Researcher: The target is an ester cyclase from Lactobacillales.

Target sequence: MSEKEILKPVMRFINEVLNQGNGAVIPEVWADDLVWEGGSMGTVHGLKAFMSGGVQAFSDMHLTVLDYVVKDNSVWVRFTNEGTQVGEFMGYPASNKHAKWNGFGHYTVQDGKIQRAWFSEDIMDMLKQLGHIS

Starting minibinder: MSLEKKMLAAFFELQGILFKGRPKTKKELKEKEKELKELEKEFKEIEKEAEENGMTDEDRENIEFIAGLIKKIKKVLDIWRERLQ

Backbone model:
């Protein structure tokens, strides 16, 4: 597969799902038996992975791609994520403050669909901006 | 479409109410409130389907998670409504 074909499902996920909330795109760009490697939240299999995590605690969300690398069937993405905390997150009450923080993502693509993803985001920086820690 | 895919679609459409940001006008707020009502109706049909098919533990967890999201969105909409007055 070309670099363009490897990148396409990843950018569609970012632009259409994450930034526009178009959930109908998920089965078009993600494998049904996907693996989501959630770090401290553990590994989740299948489409139910998208119903875990804390993204529902934020509004005005936007993920901006700063850079990316395509190598073989992998995509590495350096990004900023941002949002306003309107609900409880990690035991911290809604601050109603906006934060913008750095993150990295890694995706593996097979047969035009994302098969595996891993993310690491600077949650400590986000929590400092929201006023929950020093 | 499978029950899991219906739940997933509903979840992301509900999150879209928050992700697309604060309404700038009373008209935009009313559009978000209408969207929530329509999605709540869809969610009730999904719950009914799960009960008819034999509610699994996973179905119950997902349904509780989505119900929690709806509750959070209602609280946020109330805050946005107060700020627009």

Modeller: Every structure and effect on binding here is a computed estimate, presumably reasonable but not measured.

Researcher: What does R22L do, in the loop after the binder's first helix?

Modeller: It is predicted to be harmless. Leucine trades a backbone hydrogen bond to target D60 for packing against target S59 and V86, which lose their contacts with binder W80 and V76. With no net gain, the starting design remains the template, the best so far, on which each mutant is built.

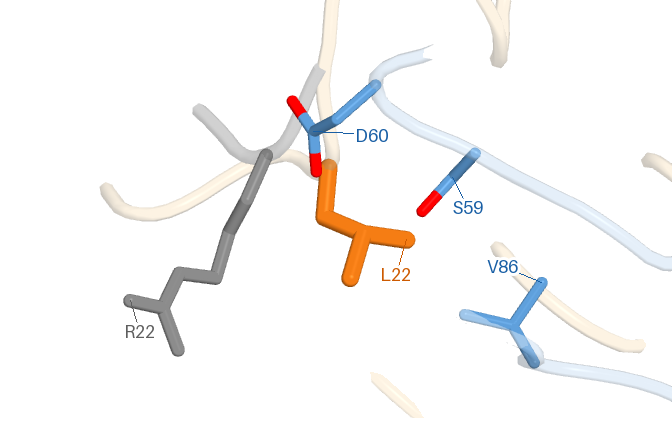
R22L beside target S59, D60 and V86, with the old side chain gray, the new one orange and target residues blue. Dashes in these pictures mark polar contacts in a single prediction; the text goes by what most predictions agree on, which may be fewer bonds.

Researcher: And F11I, in the first helix?

Modeller: That swap is predicted to be harmful. The phenylalanine rests against target F50 and M51, whereas the mutant cannot be placed reliably. Shorter, branched isoleucine probably covers this hydrophobic patch less well.

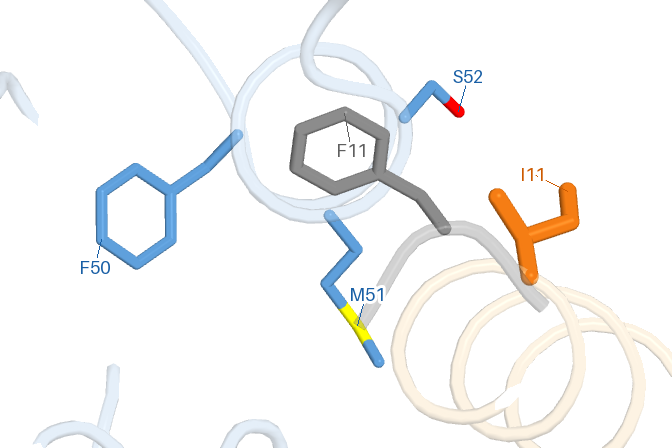
F11I with target F50, M51 and S52.

Researcher: What about E4F, earlier in that helix?

Modeller: Harmless, by prediction, and not kept. Glutamate only grazes target L47 and K48, while phenylalanine lies against both and M51. However, the binder shifts and its F11 and F12 leave target F50, which may cancel the gain.

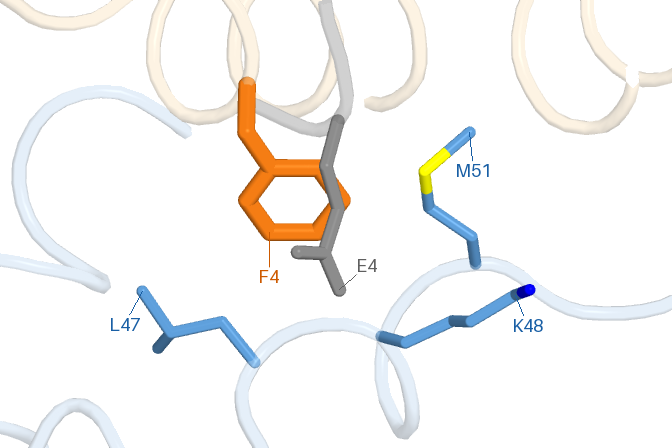
E4F with target L47, K48 and M51.

Researcher: How does F43L fare, in the second helix?

Modeller: It is predicted to be harmless, leaving the template unchanged. Neither side chain has a steady partner on the target, although some first-helix contacts rearrange.

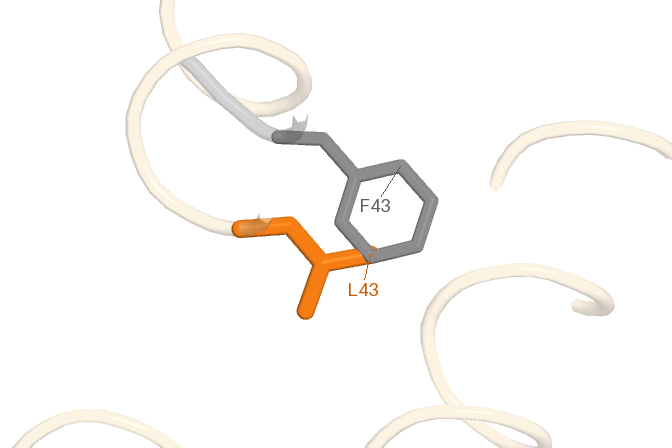
F43L, with no target residue near enough to draw.

Researcher: And R83V, late in the third helix?

Modeller: This too is expected to be harmless. Arginine merely brushes target N96, so little seems lost when valine makes no lasting contact.

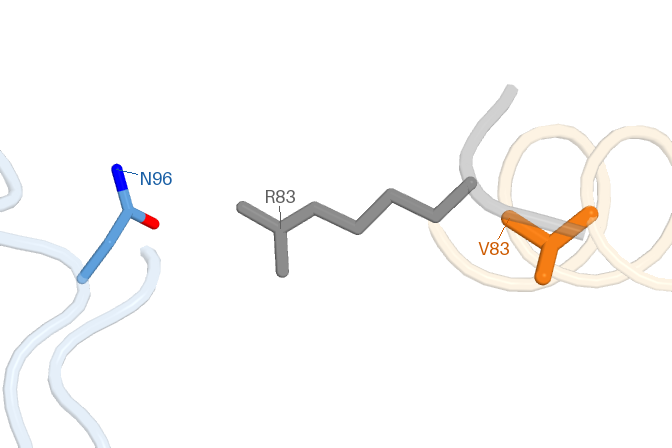
R83V with target N96.

Researcher: What happens with E4D?

Modeller: The prediction is a harmless swap. The shorter acid gives up glutamate's faint contact with target L47 and K48. Since phenylalanine fares similarly, this position appears undemanding.

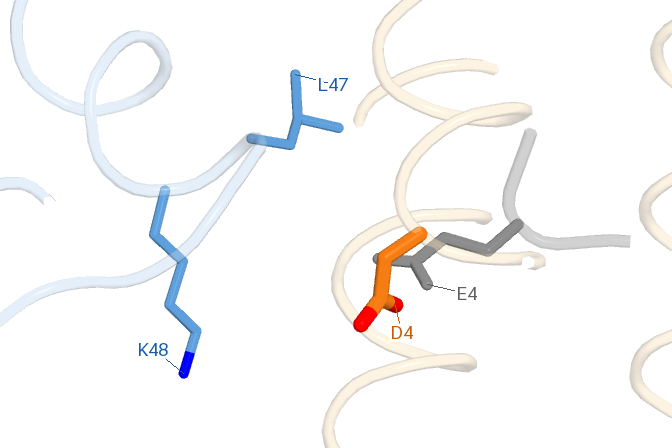
E4D with target L47 and K48.

Researcher: How about I66Q, in the third helix?

Modeller: It is predicted to be harmful. Isoleucine sits against target M51, and with glutamine no dependable arrangement of the complex emerges. A polar amide is presumably a poor partner for that greasy side chain.

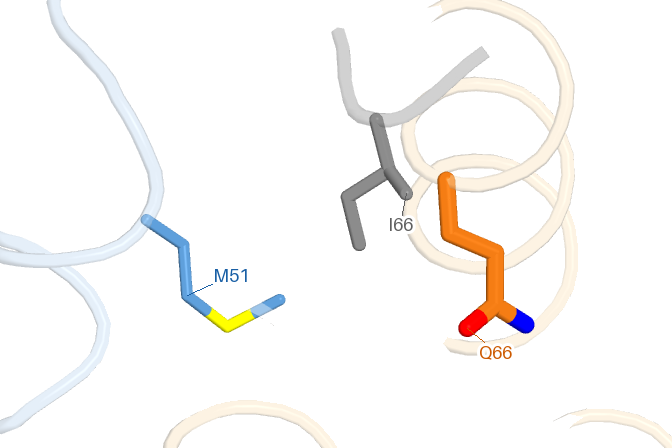
I66Q with target M51.

Researcher: What does A9V do, in the first helix?

Modeller: This swap is predicted to be helpful, and the mutant becomes the template. Alanine has no steady contact, but valine reaches target G23. Glycine leaves its backbone exposed, so a slightly larger side chain may fit well there. Binder Q15 also gains a hydrogen bond to the backbone of target V55.

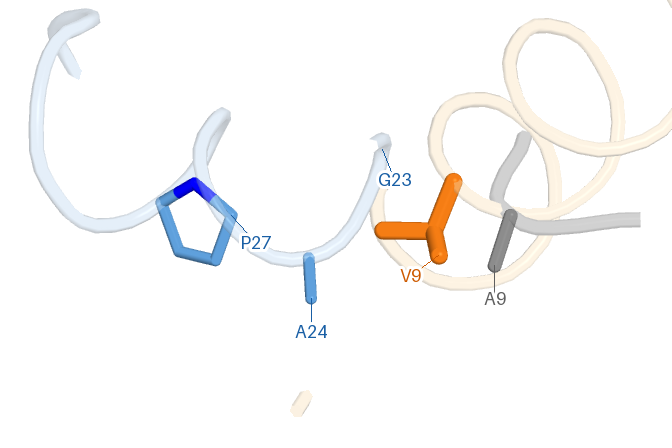
A9V with target G23, A24 and P27.

Researcher: And E13N, one turn along?

Modeller: Helpful, the prediction says, so it joins A9V in the template. Glutamate simply leans on target G23, whereas asparagine hydrogen-bonds to its backbone. The shorter, neutral amide can donate as well as accept hydrogen bonds, which may suit that spot.

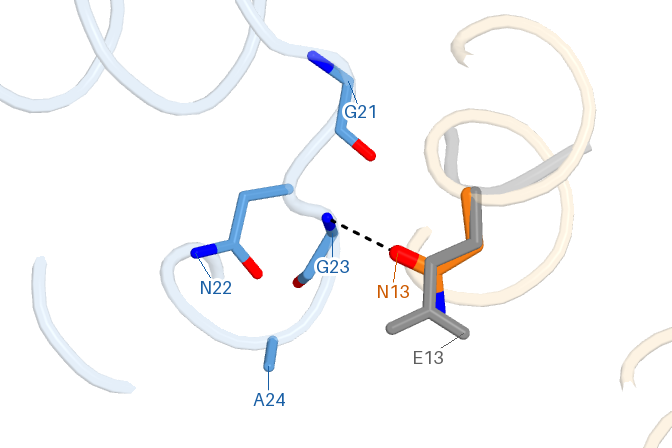
E13N with target G21, N22, G23 and A24.

Researcher: What about Q15R, in the same helix?

Modeller: It is predicted to be harmless, and the template keeps glutamine. Arginine loses the hydrogen bond to target V55 and the contact with Q56, but still touches V55 and reaches target L18. The added packing may compensate.

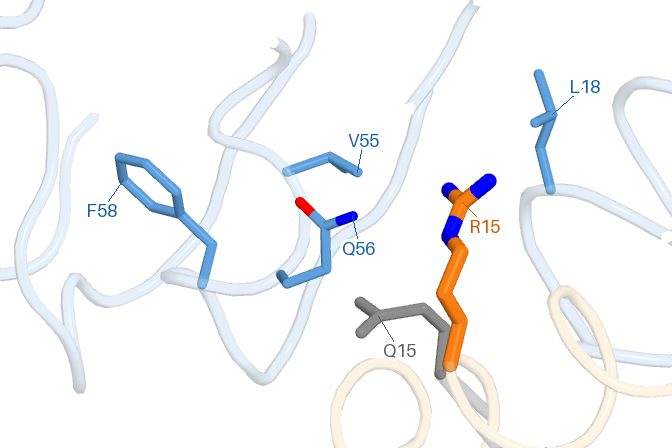
Q15R with target L18, V55, Q56 and F58.

Researcher: How does L18S fare, late in the binder's first helix?

Modeller: It is predicted to be very harmful. Leucine lies against target S59 while its backbone hydrogen-bonds to that of D60. Serine hardly reaches S59, and that bond disappears, as does the one between binder F19 and target M61. Leucine's bulk probably holds this stretch in position for backbone pairing.

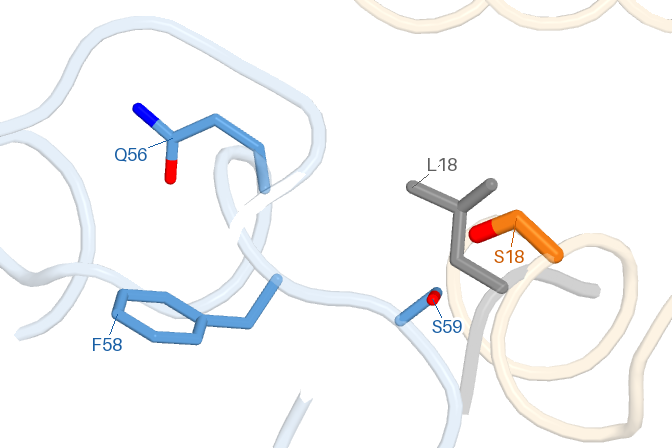
L18S with target Q56, F58 and S59.

Researcher: And next door, F19A?

Modeller: That is predicted to be helpful, and it enters the template. Alanine gives up the ring's contact with target V55, yet still touches M61 and keeps the backbone bonds to D60 and M61. Binder K20 and E61 gain contacts with target Q20 and M51, respectively. Removing bulk may let the helix settle more comfortably.

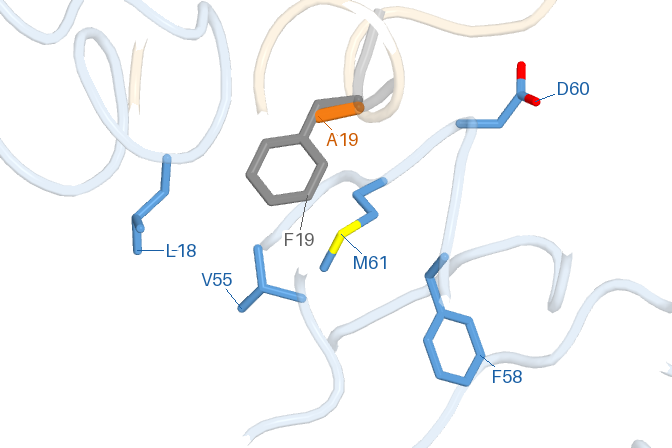
F19A with target L18, V55, F58, D60 and M61.

Researcher: Back in the loop, what does R22P do?

Modeller: Proline is predicted to be harmful. The backbone bond to target D60 goes, and binder L18 comes away from target S59. Leucine at position 22 loses that bond harmlessly, so the likelier cause is proline's rigidity or its lack of replacement packing.

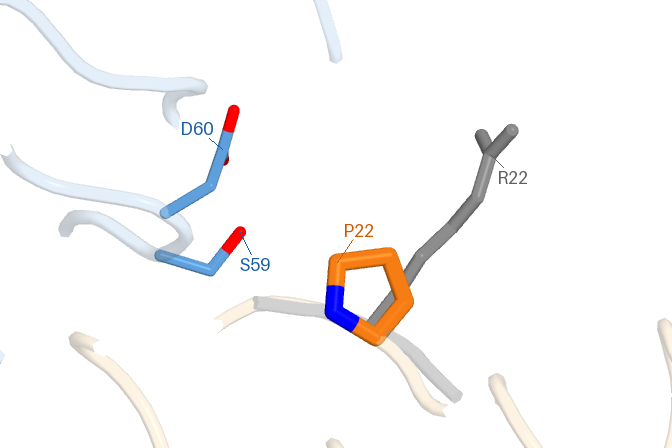
R22P with target S59 and D60.

Researcher: What about Q15M?

Modeller: It is expected to be harmless, but is not carried forward. In this template, glutamine hydrogen-bonds to the backbone of target V55 and F58. Methionine instead nestles against target V55, Q56 and M61, apparently an even trade.

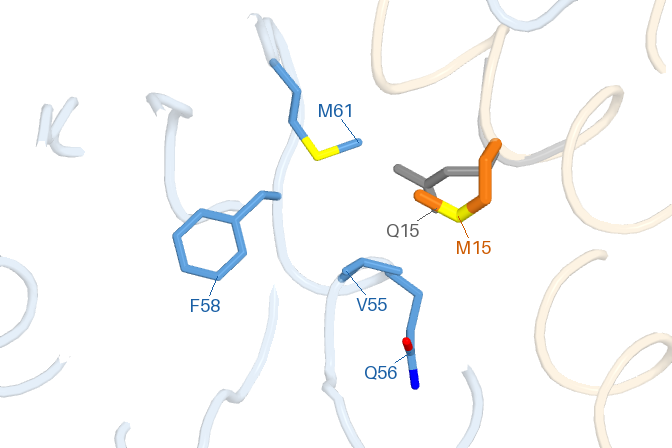
Q15M with target V55, Q56, F58 and M61.

Researcher: And R83L?

Modeller: Like valine there, leucine is predicted to be harmless. It drops the glancing contact with target N96. Far away, binder K5 gains contacts with target P27 and W30, without evident benefit.

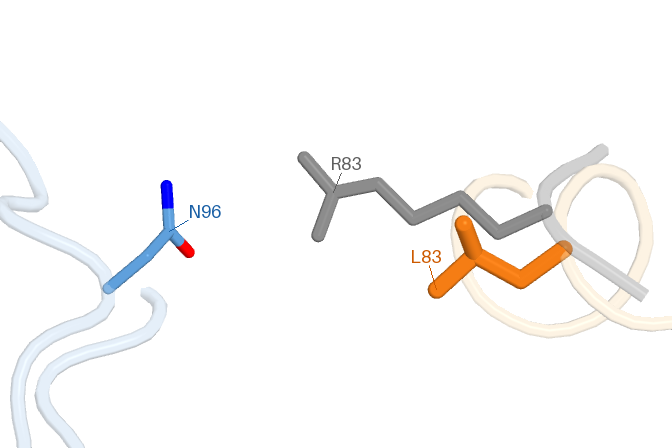
R83L with target N96.

Researcher: What happens with A19G?

Modeller: The swap comes out as harmless in the prediction, so alanine stays. Glycine loses the packing against target M61 but retains the backbone bonds to D60 and M61, suggesting that the backbone does the work here.

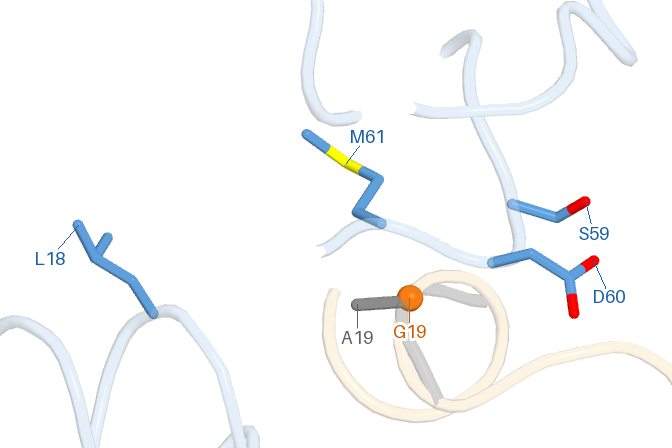
A19G with target L18, S59, D60 and M61.

Researcher: Which design is best overall?

Modeller: The template carrying A9V+E13N+F19A, a combination predicted to be very helpful relative to the start.

Final sequence: MSLEKKMLVAFFNLQGILAKGRPKTKKELKEKEKELKELEKEFKEIEKEAEENGMTDEDRENIEFIAGLIKKIKKVLDIWRERLQ

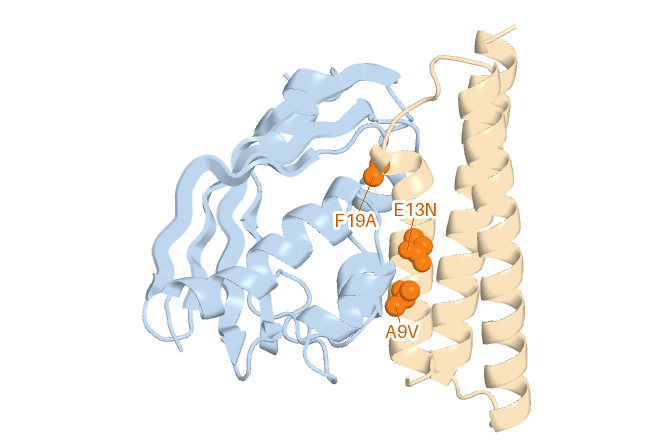
The final complex, with the target pale blue, the binder pale orange and the side chains of A9V+E13N+F19A as orange spheres.

Researcher: So what does this target want from a binder?

Modeller: The predictions favor a hydrophobic face on the first helix, with binder L8, F11 and F12 gathered around target F50. Beside it, they favor valine at position 9 and asparagine at 13 to meet target G23.

Further along, they favor backbone pairing with target D60 and M61, supported by a bulky leucine at binder position 18 and a small residue at 19. Position 15 accepts either hydrogen bonding or packing. On the third helix, binder F65 and I66 provide nonpolar cover for the patch around target L47 and M51.

Binder positions 4, 43 and 83 tolerate the swaps tried, without predicted gain. The changes to avoid are trading the ring at 11 for a smaller branched side chain, putting polar residues at 18 or 66, and placing proline at 22.